User: The target is a helicase associated domain-containing protein from Streptomyces, possibly a single domain of it.

Target sequence: ITPEAAARRRTSRIYPASPGLAHARAYATLNGHLACSKDTHHDGFALGDWLTQKRRAARQGRLSPTTAHALENLDPWWCPPWPHPWQRTYQQAKLHHHTGQDHCPTLQQWTEQQRTHWTTLHPTQQKLLSAIGIHPG

Starting nanobody, numbered sequentially along the chain: EVQLVESGGGLVQPGRSLTLSCAASGSISDSDRMGWYRQAPGKQRELVAAIAGDVAAYADSVKGRFTISRDNAKNSIYLQMNSLRPEDTALYYCARARFVNSAFDYWGQGTQVTVSS

The two are predicted to dock like this:
């Protein structure tokens, strides 16, 4: 290991953590995922833009394995094979499901669209929706 | 299976401090994501702070005033709340997720914090 998120305890630091990874880790610790909007900032850092750039690099095969592994550990669907806006809305639906909150009208409409167009979804999208109580219509 | 018990709530004056505790009945590991939610009357439950491993994160409304910490030996997490405001009045819940990338799936009963003159 390289030492420390906490800081420097002392520290080593031949290779300090990337500022983007530190912000991504904090965001995921609070929110449970990395499906934030492109405009999202964390403590003034443009996290949404940073993640968009990392997704582009990953799709081009240019993302370092260390960074890819770190992001995957934070959210295995940080760079899904389906559109990012879908992943963002899914995470809102998941939050409401687990906290028992009612869906707003927009989220309710999105849910019905998923049920209506079920067969066009990636099989993993279907599994994710099923796990939060959304099933084909 | 896992039970979470919050304590430390009470009535305090604005500007004062309070420490909440959450004891877990089952083992919690360093990879568990633990957090504090709060719910004010008539409002939705909101996430206040969370910790996973040695990383802590906070909602903007409490950043700089609240500190979350974990004591693995005592199987507990804490929320230090400084510079309390009337807007912090709420029922505070402890929560646990099995992994950092999981939804919270265990909740305590809550402990009331009231900030009033």
């Amino acid at each position: 290991i390289t030492p420390e998120a906490a800081a420097r305890r002392r520290t080593s630091r031949i290779y300090p953590a990337s500022p983007g990874l530190a912000h991504a880790r904090a965001y995921a610790t609070l929110n449970g995922h990395l499906a934030c909007s492109k405009d999202t900032h964390h403590d003034g850092f443009a996290l949404g833009d940073w993640l968009t750039q990392k997704r582009r690099a990953a799709r081009q095969g240019r993302l370092s394995p260390t960074t890819a592994h770190a992001l995957e550990n934070l959210d295995p669907w940080w760079c899904p094979p389906w559109p990012h806006p879908w992943q963002r809305t899914y995470q809102q639906a998941k939050l409401h499901h687990h906290t028992g909150q009612d869906h707003c009208p927009t989220l309710q409409q999105w849910t019905e669209q998923q049920r209506t167009h079920w067969t066009t979804l990636h099989p993993t999208q279907q599994k994710l929706l099923s796990a939060i109580g959304i099933h084909p219509g | 299976e896992v039970q979470l018990v919050e304590s430390g709530g009470g009535l305090v004056q604005p500007g004062r401090s309070l420490t909440l505790s959450c004891a877990a009945s089952g083992s919690i590991s360093d990879s568990d994501r633990m957090g504090w939610y709060r719910q004010a009357p008539g409002k939705q439950r909101e996430l206040v702070a969370a910790i996973a491993g040695d990383v802590a994160a906070y909602a903007d409304s409490v950043k700089g005033r609240f500190t979350i910490s974990r004591d693995n030996a005592k199987n507990s997490i804490y929320l230090q709340m400084n510079s309390l405001r009337p807007e912090d009045t709420a029922l505070y819940y402890c929560a646990r997720a099995r992994f950092v990338n999981s939804a919270f799936d265990y909740w305590g009963q809550g402990t009331q914090v009231t900030v009033s003159s």

Advisor: All structures and binding effects here are computed predictions, not experimental measurements.

User: What do A57G and V100F do to the starting nanobody?

Advisor: Predicted affinity increases, and this mutant becomes the running best. In CDR3, V100 only grazes the target, whereas F100 packs against target A28, T29 and L74. Neighboring binder N101 trades packing on target P76 for hydrogen bonds to the backbone of G32 and L74. In CDR2, G57 gives up alanine's packing on target A26 and L30. A better-seated CDR3 plausibly explains the gain, though neither mutation is tested alone.

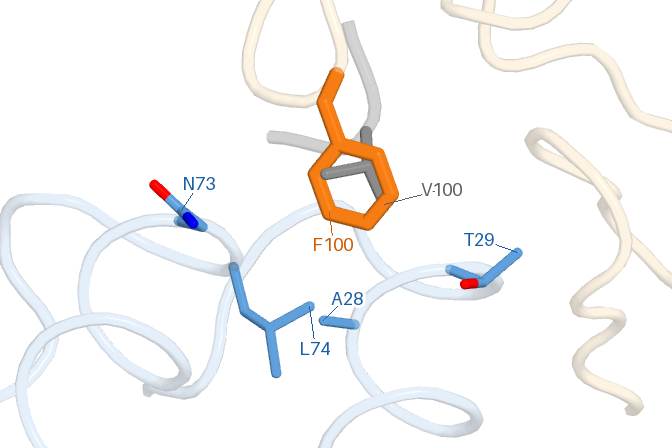
V100F beside target A28, T29, N73 and L74, with the old side chain gray, the new one orange and target residues blue. The close-ups each come from a single predicted structure, whose polar contacts are dashed; the text goes by what most predictions agree on, which may be fewer bonds.

User: What about adding A56W and A103Y?

Advisor: Predicted affinity decreases sharply. In the running best, CDR2's A56 brushes target A26 and T29, and CDR3's A103 rests against target H98. The mutant has no reliably modelled binding position, so its contacts are unknown. Either large ring might be too bulky for its site.

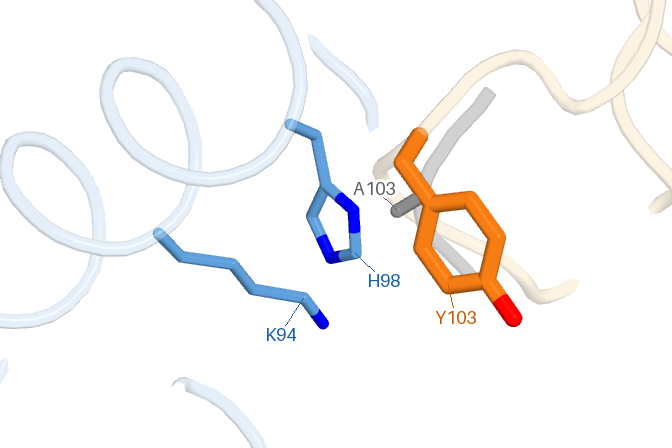
A103Y with target K94 and H98.

User: How does A50E fare on its own?

Advisor: It brings a large decrease in predicted affinity. A50, in CDR2, sets its methyl group against target T29 and L30, and with glutamate no dependable complex emerges. A longer, charged side chain probably fits poorly in this close, largely nonpolar contact.

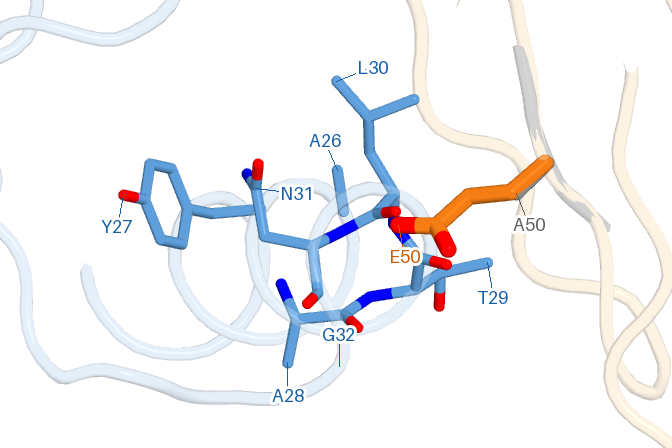
A50E, overlaid on the earlier design's pose, with target A26 through G32.

User: And A59G with N101L?

Advisor: Predicted affinity decreases. Binder N101 hydrogen-bonds to the backbone of target G32 and L74, and through its own backbone to target K94. L101 loses these bonds and leans on target P76. Binder position 59, in CDR2, skims target L30 either way. New packing elsewhere, on target A26, N31 and T99, does not make up the difference, suggesting that the asparagine's polar contacts matter.

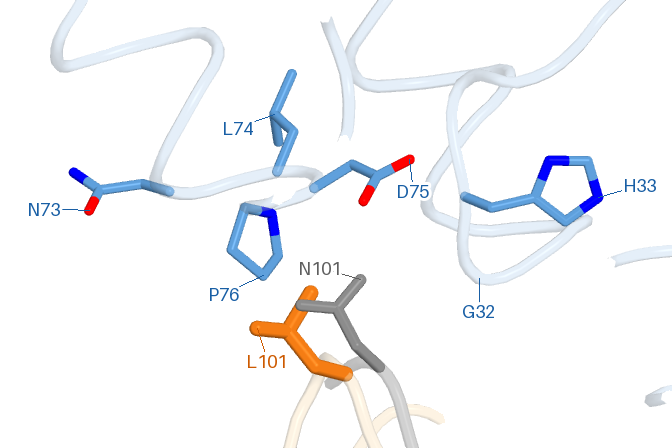
N101L among target G32, H33 and N73 through P76.

User: Suppose N101L is paired with A103S instead?

Advisor: Again predicted affinity decreases. S103 keeps the packing on target H98 and adds a hydrogen bond to it, while L101 replaces asparagine's hydrogen bonds with packing on target L74 and P76. Contacts also appear with target A26, L95 and Q101. Since this mutant and the previous one share N101L, it is the likely cause: a leucine side chain cannot hydrogen-bond to exposed backbone.

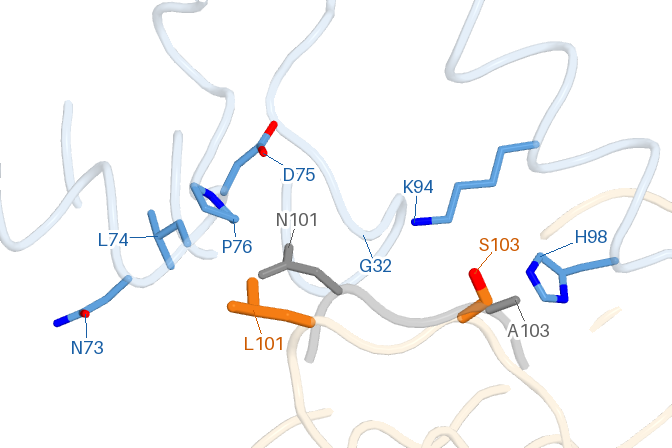
N101L and A103S with target G32, N73 through P76, K94 and H98.

User: What happens with R33Y, A56L, G57N and S102Y together?

Advisor: Predicted affinity decreases greatly. Beforehand, CDR1's R33 lies against target T29 and hydrogen-bonds to the L30 backbone. Binder A56 and G57 touch the target only lightly, and S102 in CDR3 has no lasting contact. The mutant cannot be placed with confidence, so the contacts cannot show which mutation is responsible.

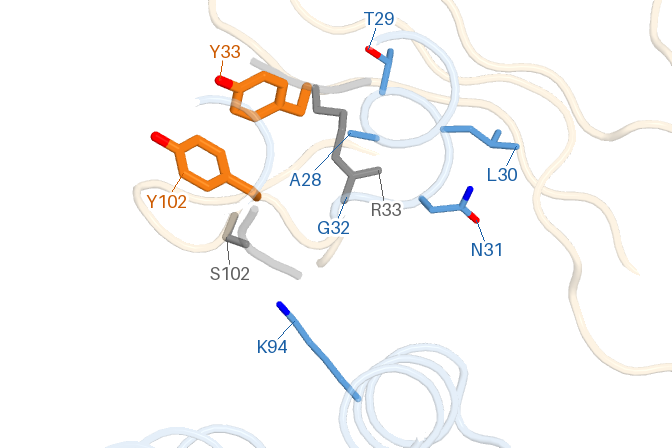
R33Y and S102Y, overlaid on the earlier design's pose, with target A28 through G32 and K94.

User: How about A50L and N101T?

Advisor: There is a steep decrease in predicted affinity, with no trustworthy bound structure. Leucine is nonpolar like A50 but may crowd target T29 and L30. Threonine is polar like N101, but its shorter, branched side chain may not reach the backbone of target G32 and L74. Either could account for the loss.

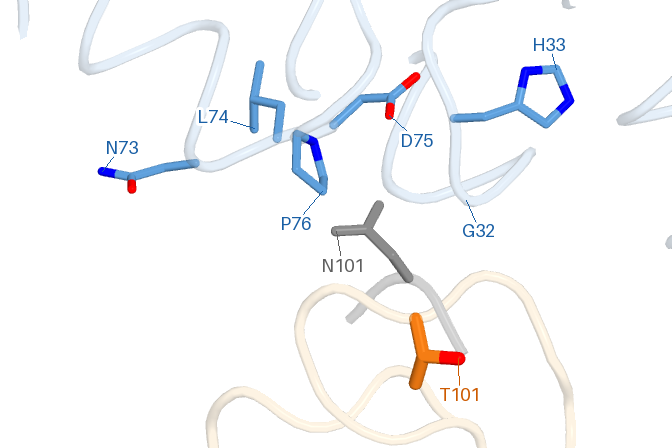
N101T near target G32, H33 and N73 through P76.

User: What comes of A52V, V55G, G57A and N101A?

Advisor: Predicted affinity decreases by a wide margin, and the binding geometry is uncertain. In the running best's CDR2, A52 and G57 make only glancing contact, while V55 packs on target R25. Glycine removes that valine side chain, and N101A removes the amide that bonds to target backbone. These are plausible costs, but the effects cannot be separated.

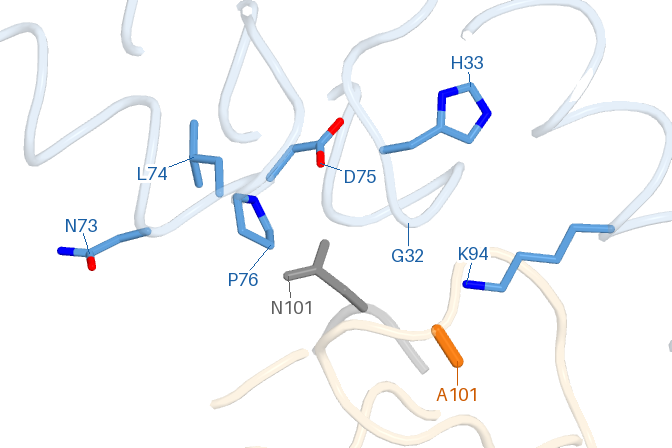
N101A with target G32, H33, N73 through P76 and K94.

User: And R33S, A50V, G57F and A103Y?

Advisor: This mutant also shows a large decrease in predicted affinity. It shortens binder R33, which contacts target T29 and L30, enlarges binder positions 50 and 57 beside that same helix, and adds bulk opposite target H98. Lost reach and crowding are reasonable guesses, but there is no reliable complex to check them against.

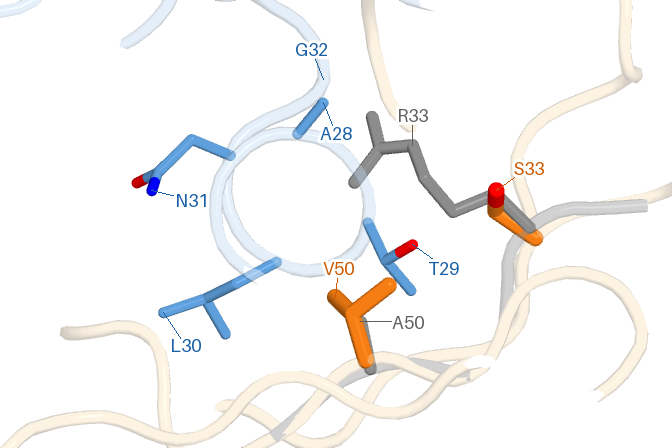
R33S and A50V, overlaid on the earlier design's pose, with target A28 through G32.

User: What do F100W and N101Q do?

Advisor: Predicted affinity decreases strongly. W100 keeps phenylalanine's packing on target T29 and L74, loses A28, and hydrogen-bonds to the L74 backbone. Q101 gives up asparagine's bonds to target G32, L74 and K94, instead bonding to the N73 backbone and packing on L74 and P76. The larger pair seems to shift CDR3's contacts away from target A28 and G32, so similar chemistry may not suffice when the length changes.

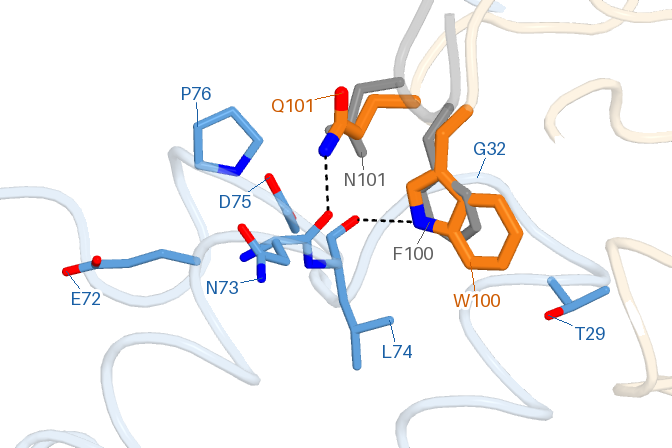
F100W and N101Q with target T29, G32 and E72 through P76.

User: What is the effect of A50S alone?

Advisor: Predicted affinity decreases sharply, and no convincing pose remains. Serine is close to alanine in size, so bulk alone is an unlikely explanation. Its hydroxyl may be costly to bury against target T29 and L30. Together with the other mutants at binder position 50, this suggests a site that needs something both small and nonpolar.

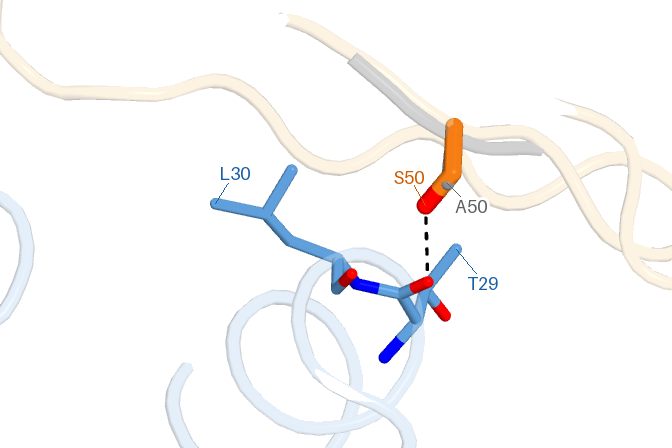
A50S facing target T29 and L30.

User: What is the effect of A103P alone?

Advisor: Predicted affinity increases, so A103P joins A57G and V100F in the running best. Where alanine packs only on target H98, proline also reaches K94 and L95, although framework Q44 loses its contact with target Q101. The compact ring appears to fit this helix surface, and it may also stiffen CDR3.

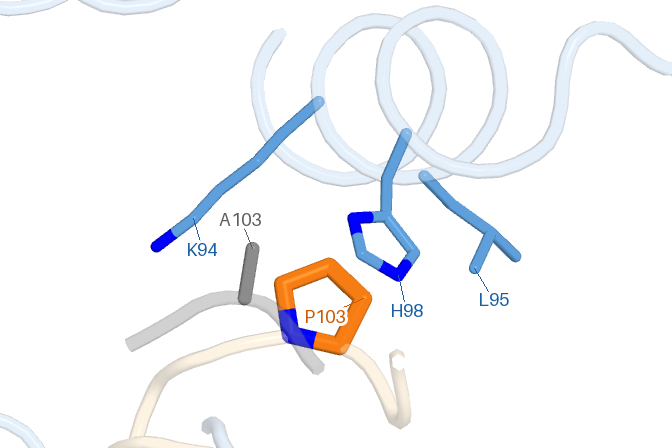
A103P beside target K94, L95 and H98.

User: From there, how do R33Y and A59G fare?

Advisor: A large decrease in predicted affinity follows, without a dependable bound arrangement. In the running best, R33 packs on target T29 and hydrogen-bonds to the backbone of T29 and L30, while A59 merely brushes L30. That makes R33Y the stronger suspect, though this pair does not isolate it.

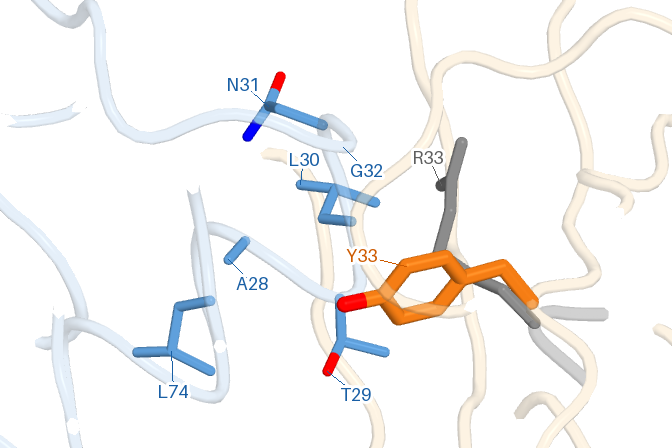
R33Y with target A28 through G32 and L74.

User: What about V55T with F100I?

Advisor: Predicted affinity is about unchanged, and the running best stays. T55 keeps target R25 and adds A26, while I100 keeps target A28 and exchanges T29 and L74 for G32. Framework K63 gains a salt bridge to target D43, and packing returns on target Q101 and P76. In return, binder N101 loses its bond to target L74, R33 its packing on target T29, and P103 its packing on target K94. Gains and losses apparently cancel.

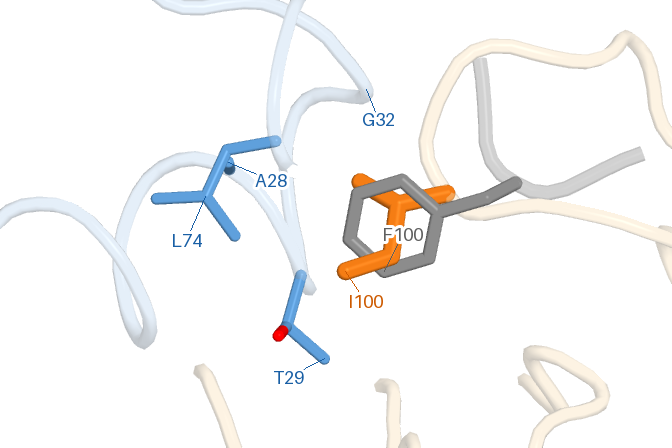
F100I among target A28, T29, G32 and L74.

User: And F100I with A52V, R98K and F99S?

Advisor: Predicted affinity increases, and all four mutations enter the running best. V52 packs against target T29, which alanine hardly reaches. I100 again sits on target A28 and G32, but this time binder N101 keeps its hydrogen bonds. Binder positions 98 and 99, in CDR3, make no steady contact before or after. Framework Q44 and K63 engage target Q101 and D43, while R33 loses packing on target T29, and P103 on target K94 and L95. Valine filling space beside T29 is a plausible contributor, though indirect effects on CDR3 shape are also possible.

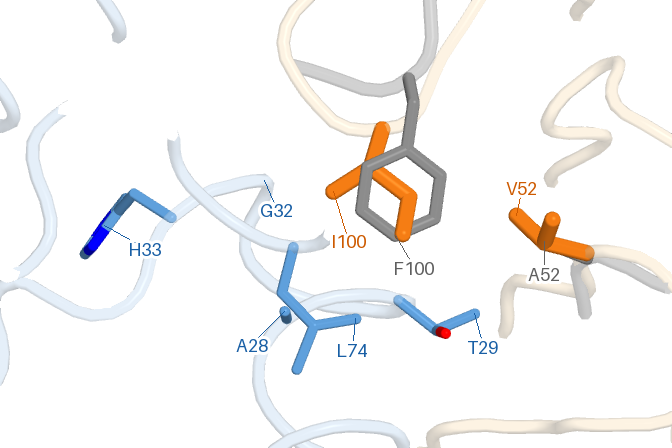
F100I and A52V with target A28, T29, G32, H33 and L74.

User: What does R33Y do by itself?

Advisor: It decreases predicted affinity greatly. The contacts do not explain this, since Y33 still hydrogen-bonds to the backbone of target T29 and L30 and even adds packing on T29. One possibility is that arginine's positive charge suits the backbone carbonyls at the end of this helix in a way that neutral side chains cannot.

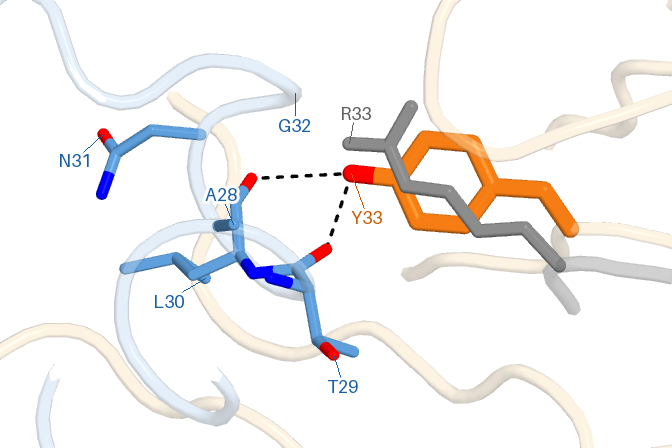
R33Y next to target A28 through G32.

User: And P103A?

Advisor: Predicted affinity holds roughly steady, and the running best keeps proline. Either residue packs on target H98. Proline has already lost its packing on target K94 and L95 in this design, which may be why its earlier advantage fades.

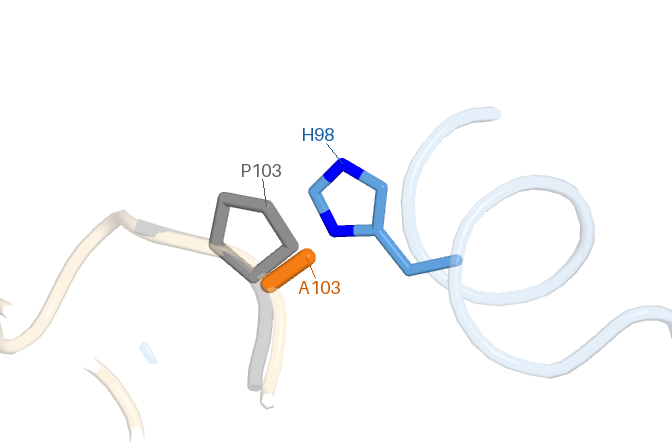
P103A with target H98.

User: Which design is best overall?

Advisor: It carries A52V, A57G, R98K, F99S, V100I and A103P. Its predicted affinity shows a large increase over the start, and its interface is confidently modelled.

Final sequence: EVQLVESGGGLVQPGRSLTLSCAASGSISDSDRMGWYRQAPGKQRELVAAIVGDVAGYADSVKGRFTISRDNAKNSIYLQMNSLRPEDTALYYCARAKSINSPFDYWGQGTQVTVSS

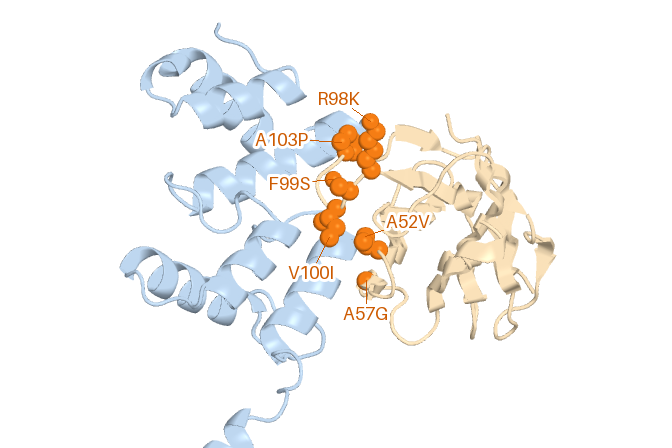
The final complex, with the target pale blue, the binder pale orange and side chains that differ from the start as orange spheres.

User: What does this target want from a binder?

Advisor: The predictions favor a close fit around the helix end at target T29 and L30, with hydrogen bonds to nearby backbone. They prefer arginine at binder position 33, bonding to the backbone of those residues, and alanine at 50, packing against them. At binder 101 they prefer asparagine, which bridges the backbone of target G32 and L74. Every mutant that alters one of these positions loses predicted affinity, although 101 is never changed alone.

Around that core, the predictions favor nonpolar packing: phenylalanine or isoleucine at binder 100 against target A28, possibly valine at 52 against target T29, and proline or alanine at 103 against target H98. Framework L47 packs on target L30, while Q44 and K63 add contacts that come and go. The changes to avoid are polarity or bulk at binder 50 and replacement of R33 or N101. Large aromatics at binder 56, 57 or 103, and tryptophan at 100, also look risky, though they appear only alongside other mutations.